# Designing a minibinder against ribosomal protein L30

Our target is the 50S ribosomal protein L30 from Candidatus Woesearchaeota.

Target sequence: MADGEDQIAEIKKNLKEDKIVIGTKEVMRELQKGGLSKIFFASNPSAKTEGDISSYARVIGCPTEKLAIPNDELGTVCKKQFFISVVGIKK

Starting binder: SLSKKEKKRMLKTLSELVPSLVNDDYNMSEERFVDYMKRKHGFTEEEAKIAYKVREKAYEKRQEILEENPDISDEELKERLIEFLRELLR

Every structure and every effect on binding that follows is computed rather than measured.

## D25→M

We begin with D25→M, in a binder loop, where the aspartate hydrogen-bonds to target T24 and rests against I84 and S85. In silico, this mutation should sharply lower affinity, so we keep the starting design. The variant has no reliable docked position, which suggests that a short, polar side chain helps anchor the loop.

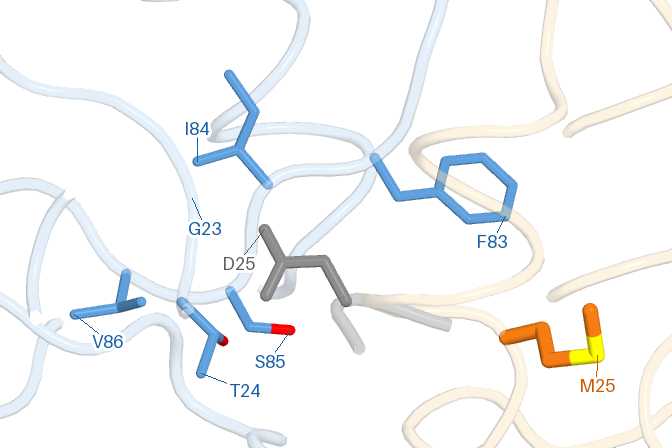
D25→M laid onto the earlier pose near target T24, I84 and S85, with the old side chain gray, the new one orange and target residues blue. These views use one predicted model apiece and draw its polar contacts as dashes; a bond that most other predictions lack is treated as absent in the text.

## R55→L

In the binder's third helix, R55→L replaces an arginine lying against target F83. Versus the incumbent, the variant is predicted to bind far better, and it takes over. Leucine itself makes no lasting target contact. But binder Y26 now meets F83, and D25 gains hydrogen bonds to T24 and S85, although N23 loses its bond to T24. Perhaps removing the long, charged arginine lets the loop settle.

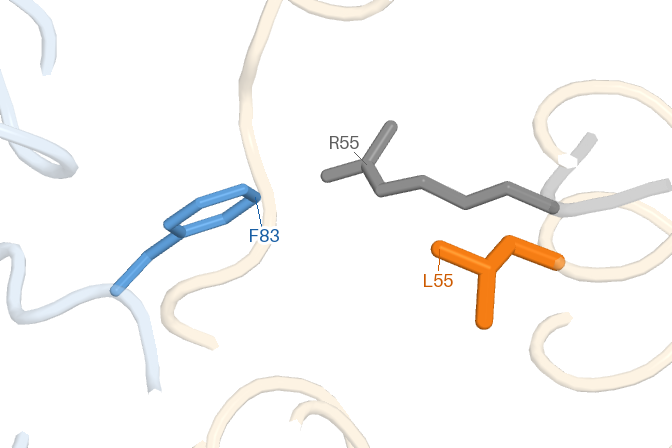
R55→L beside target F83.

## N27→Q

Back in the loop, we try N27→Q. This asparagine hydrogen-bonds to target N44 and N71 and touches P45 and S46. On this prediction, the mutation would weaken binding, so we drop it. Glutamine keeps S46 and N71 but loses N44 and P45, and binder Y26 leaves F83. One extra methylene probably carries the amide past its partner.

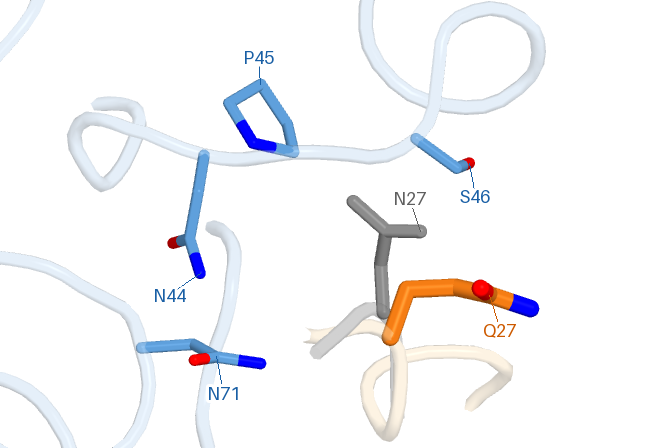
N27→Q among target N44, P45, S46 and N71.

## N23→Q + K40→H + E47→A

Now we take N23→Q + K40→H + E47→A together. In the binder's first helix, N23 touches target G23. K40, in the second, grazes T76 and Q81, while E47, in the third, has no regular partner.

In silico, the combination should raise affinity, and it becomes the incumbent. Q23 lies against target G23 and K25 and hydrogen-bonds to the backbone of T24, K25 and E26. Neither H40 nor A47 holds a contact. Glutamine's reach is a tempting explanation, but this trial cannot divide the credit.

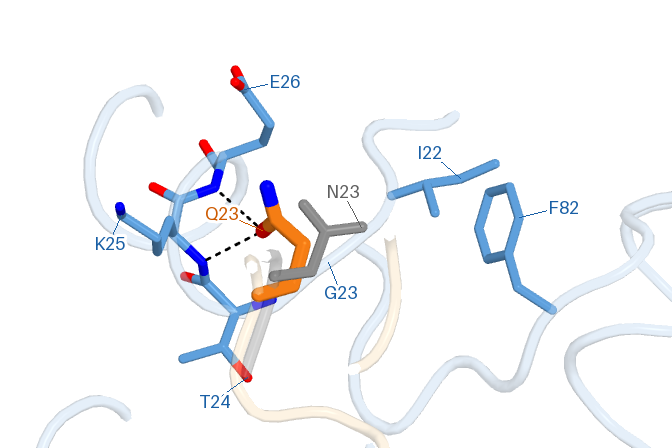
N23→Q beside target G23, T24, K25 and E26.

## S20→R

S20→R changes a first-helix serine that sits against target F83 and hydrogen-bonds to its backbone. The modelled variant binds far worse than the incumbent and is discarded. It finds no convincing pose, probably because arginine cannot fit where a small hydroxyl approaches the backbone so closely.

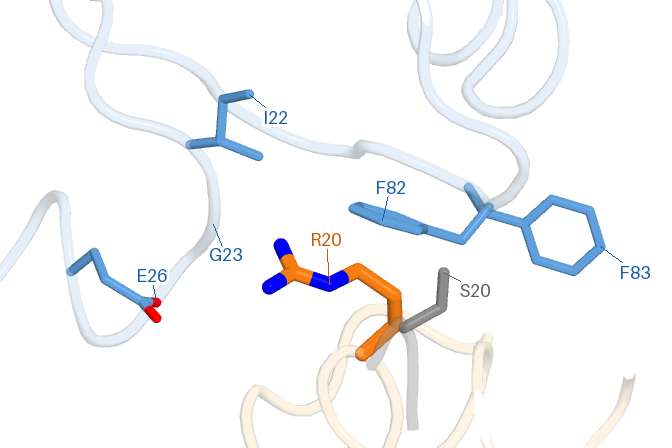
S20→R near target G23, E26, F82 and F83.

## M28→K

With M28→K, we alter a loop methionine nestled against target D72 and F83. On this prediction, binding would be much weaker, so methionine stays. Lysine holds on to neither partner, despite the acid nearby, and binder Q23 and D25 lose contacts too. A charge may be costly in this spot beside an aromatic ring.

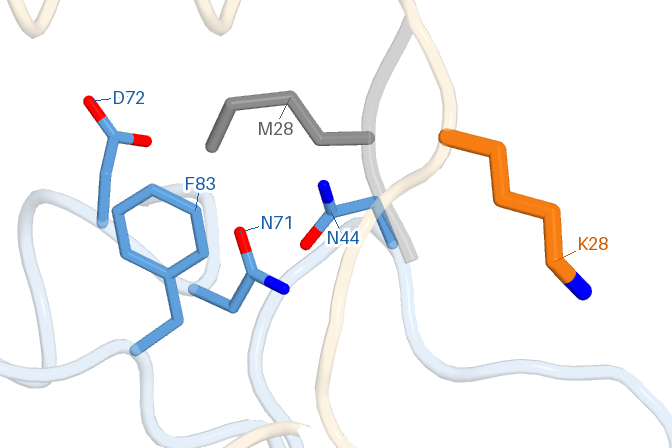
M28→K near target D72 and F83.

## M28→Q

M28→Q tests the same contacts with target D72 and F83. In silico, affinity should be about the same, and we keep the incumbent. Glutamine still leans on F83 and adds hydrogen bonds to N71 and D72. Apparently a neutral side chain of similar length can stand in for methionine.

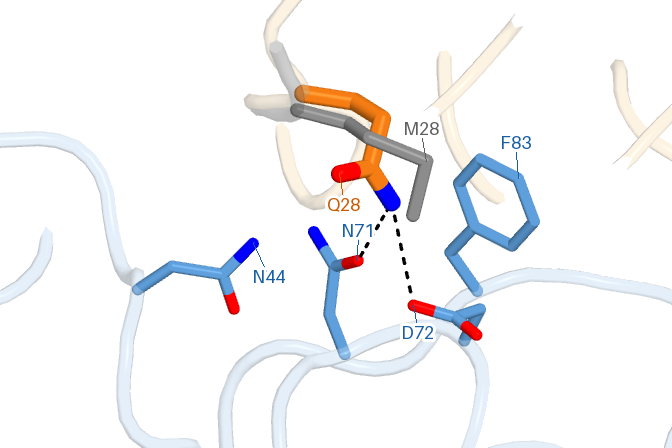
M28→Q near target N71, D72 and F83.

## Q23→N

Q23→N restores the original asparagine in place of the glutamine that bonds to the backbone of target T24, K25 and E26. Versus the incumbent, it is expected to bind worse, so glutamine remains. Asparagine only brushes T24 and K25, and binder D25 loses its bond to the S85 backbone. Because H40 and A47 are unchanged, we can now give Q23 some credit, likely for placing its amide farther out.

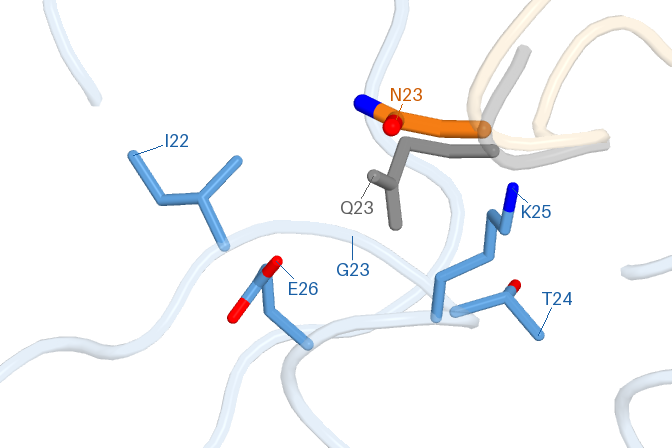
Q23→N beside target T24, K25 and E26.

## E16→D

E16→D shortens a first-helix glutamate that touches target Q81. On this prediction, binding would be essentially no different, and the incumbent stands. Aspartate still reaches Q81, so length seems to matter little here.

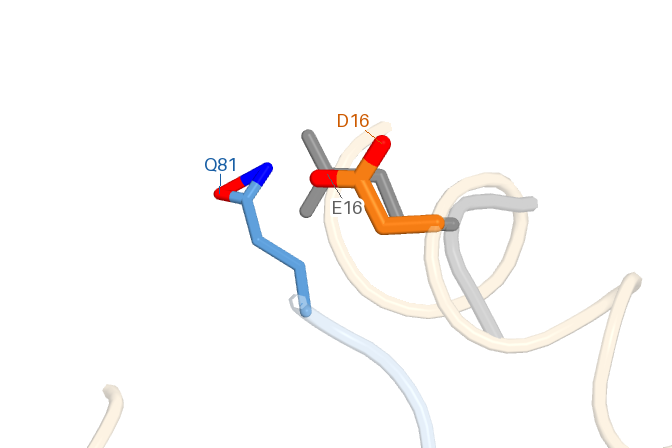
E16→D beside target Q81.

## M28→E

We return to the methionine lying on target D72 and F83 with M28→E. In silico, this should greatly lower affinity, and we leave it behind. Glutamate keeps F83 but puts a negative charge next to D72. Binder N27 loses its backbone bonds to N44 and N71, and R32 its salt bridge to E73. Repulsion is plausible, and since lysine also fares badly, the position seems to want neutrality.

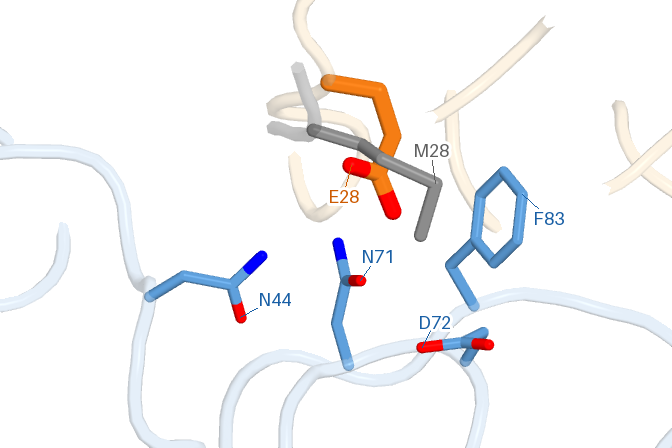
M28→E near target N44, N71, D72 and F83.

## D24→T

D24→T concerns a binder loop residue that only skims target T24 and T49. Against the incumbent, predicted binding is far worse, so aspartate stays. The variant cannot be placed with confidence. Such light contacts do not explain this, though a branched threonine might distort the loop.

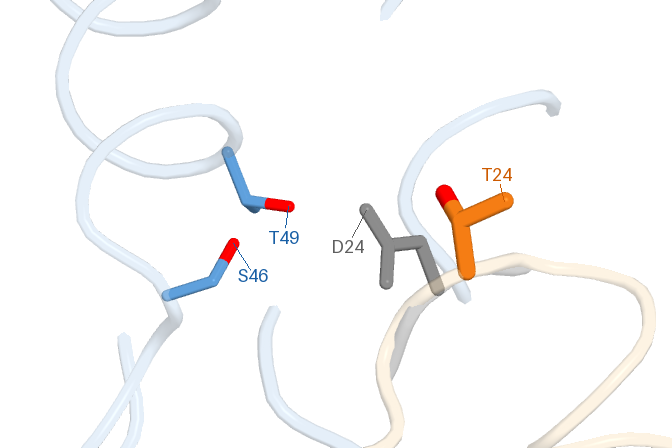
D24→T near target S46 and T49.

## L17→F

L17→F enlarges a first-helix leucine that touches both F82 and F83 of the target. On this prediction, binding would become much weaker, and we keep leucine. The new ring meets F83 but loses F82. Shape, then, seems to matter as well as hydrophobicity.

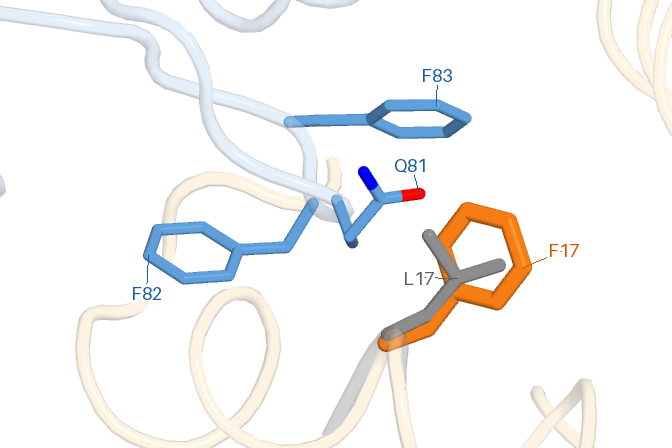
L17→F beside target Q81, F82 and F83.

## Y36→M

In the second helix, Y36→M replaces a tyrosine spanning target D72 and F83. In silico, affinity should fall steeply, so the incumbent holds. Methionine retains only F83, and binder D74 loses a salt bridge to target R29. Tyrosine's broad ring and polar tip may suit a site that is both aromatic and acidic.

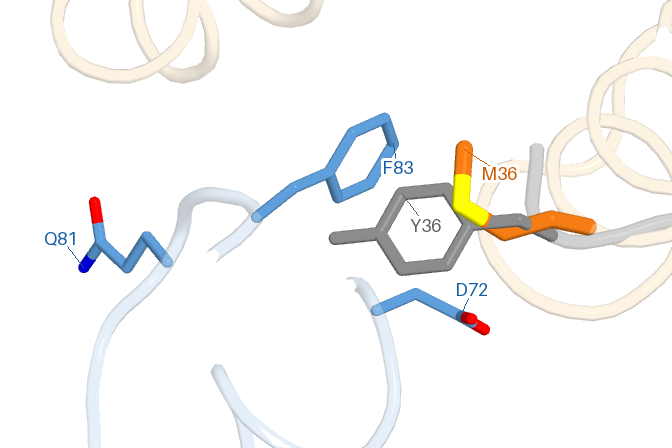
Y36→M near target D72, Q81 and F83.

## L55→M

L55→M revisits the third helix, where leucine has no persistent target contact. Versus the incumbent, this variant is predicted to bind better, and we carry it forward. Methionine also stays clear of the target, so the contacts offer no explanation. An effect on the binder's own packing is one possibility.

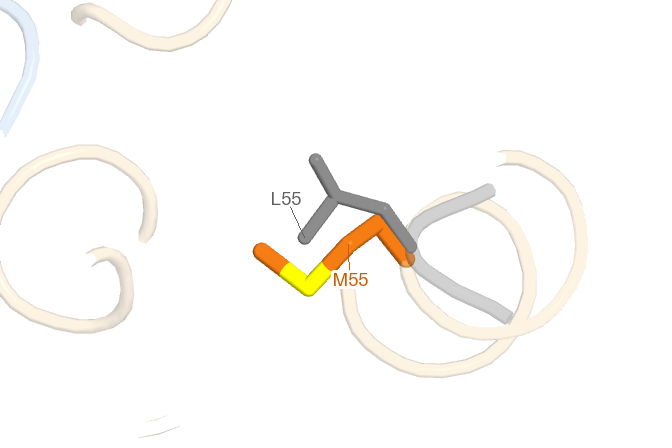
L55→M, with no target residue close enough to draw.

## Q23→F

Q23→F replaces the amide that bonds to the target backbone from T24 to E26. On this prediction, binding would be far weaker, and glutamine is retained. Phenylalanine manages only a backbone-to-backbone bond with T24. Binder R39 gains a salt bridge to D72, but D25, N27 and D74 each lose contact with a partner. The site seems to need hydrogen bonding as well as reach.

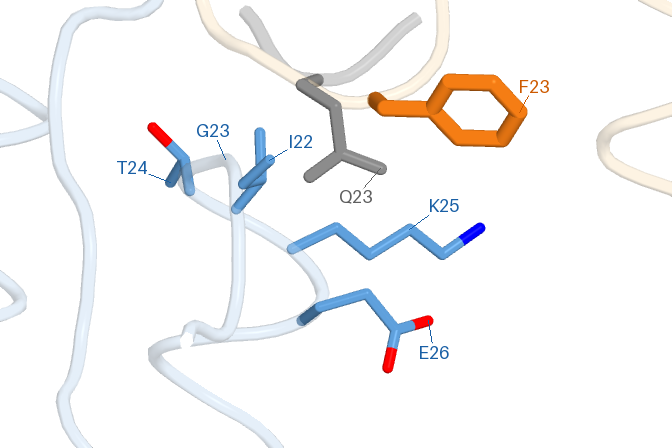
Q23→F beside target G23, T24, K25 and E26.

## E16→A + N27→Q + K49→R

Next comes E16→A + N27→Q + K49→R. Binder E16 now just grazes target Q81 and F82, N27 engages N44, P45, S46 and N71, and third-helix K49 has no steady partner.

In silico, the set should lower affinity, and none of it is kept. A16 still grazes the same residues, and R49 finds no partner. Q27 keeps its backbone bonds but loses P45 and the side-chain bond to N44. This echoes N27→Q alone, although the other mutations may contribute.

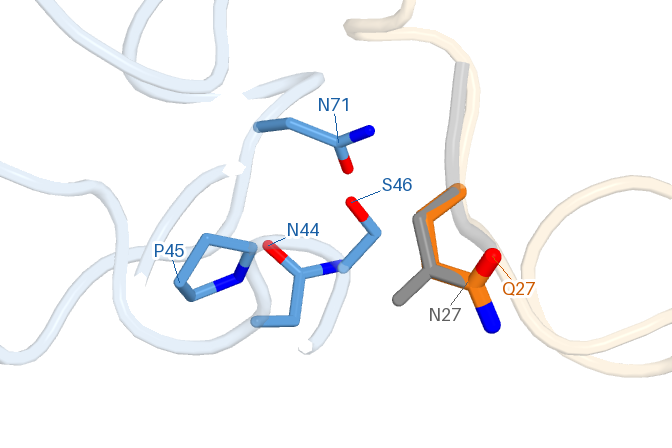
N27→Q among target N44, P45, S46 and N71.

## P19→I

P19→I changes a first-helix proline resting on target F82. The modelled variant binds about as well as the incumbent, which we keep. Isoleucine also rests on F82, while binder V22, D24 and R32 pick up contacts with K25, T49 and D72, respectively. Either nonpolar side chain appears adequate, and added contacts need not improve a prediction.

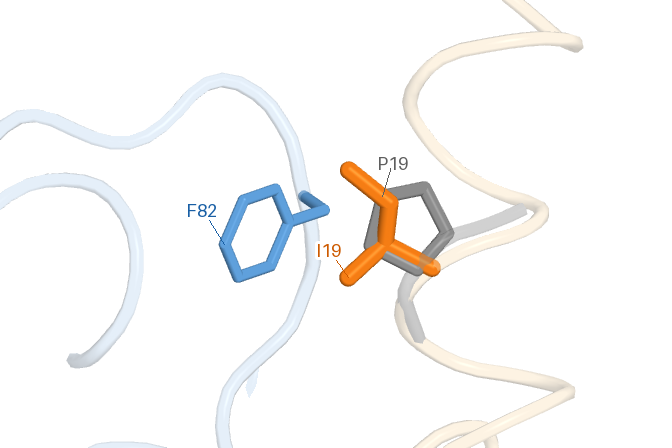
P19→I beside target F82.

## R32→I

R32→I replaces a second-helix arginine that lies along target P70 and forms salt bridges with D72 and E73. On this prediction, binding would be much weaker, so arginine stays. Isoleucine hardly reaches D72, and binder N27 slips off P45. This acidic patch probably needs a long, positive partner.

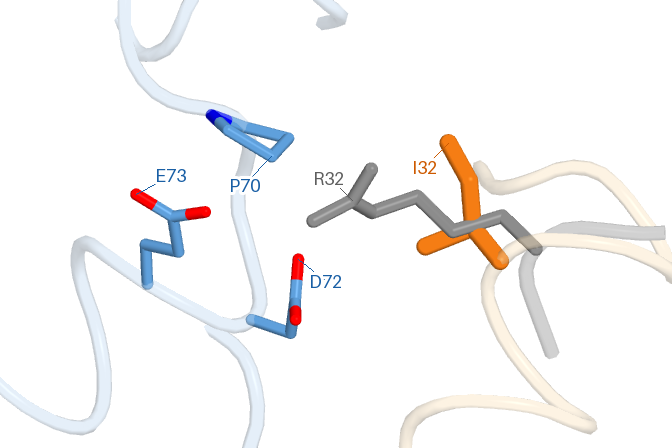
R32→I near target P70, D72 and E73.

## The final design and what the target wants

The best design is the one from the L55→M trial. It differs from the start by N23→Q + K40→H + E47→A + R55→M and is predicted to bind far better, with a confidently modelled interface.

Final binder: SLSKKEKKRMLKTLSELVPSLVQDDYNMSEERFVDYMKRHHGFTEEAAKIAYKVMEKAYEKRQEILEENPDISDEELKERLIEFLRELLR

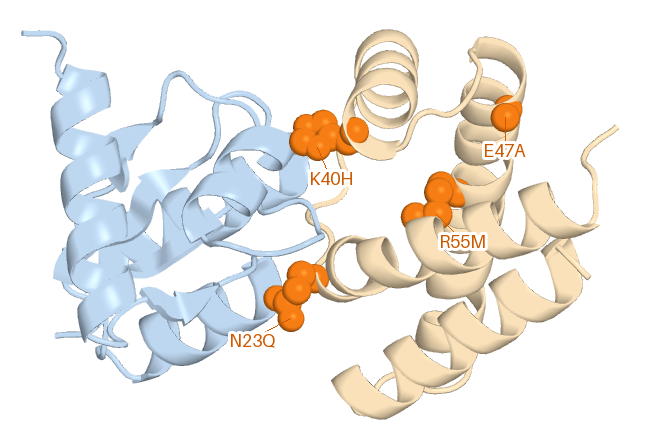
The final complex, with the target pale blue, the binder pale orange and side chains that differ from the start as orange spheres.

The predictions favor a close-fitting cover for target F82 and F83, supplied by binder L17, P19, Y26, M28, F33 and Y36. Position 19 also accepts isoleucine, but phenylalanine at 17 and methionine at 36 are disfavored. Position 55 does better with leucine than arginine, and better still with methionine.

Around this cover, they favor polar side chains of the proper length for the target's backbone: binder S20 for F83, Q23 for T24 through E26, D25 for T24 and S85, and N27 for N44. They also favor keeping binder D24, despite its faint contacts.

At the target's acidic D72 and E73, the predictions favor arginine at binder position 32, but neutral methionine or glutamine at 28. They warn against either charge at 28, bulk at 20, and trading the polar anchors at 23, 25 and 32 for hydrophobic side chains.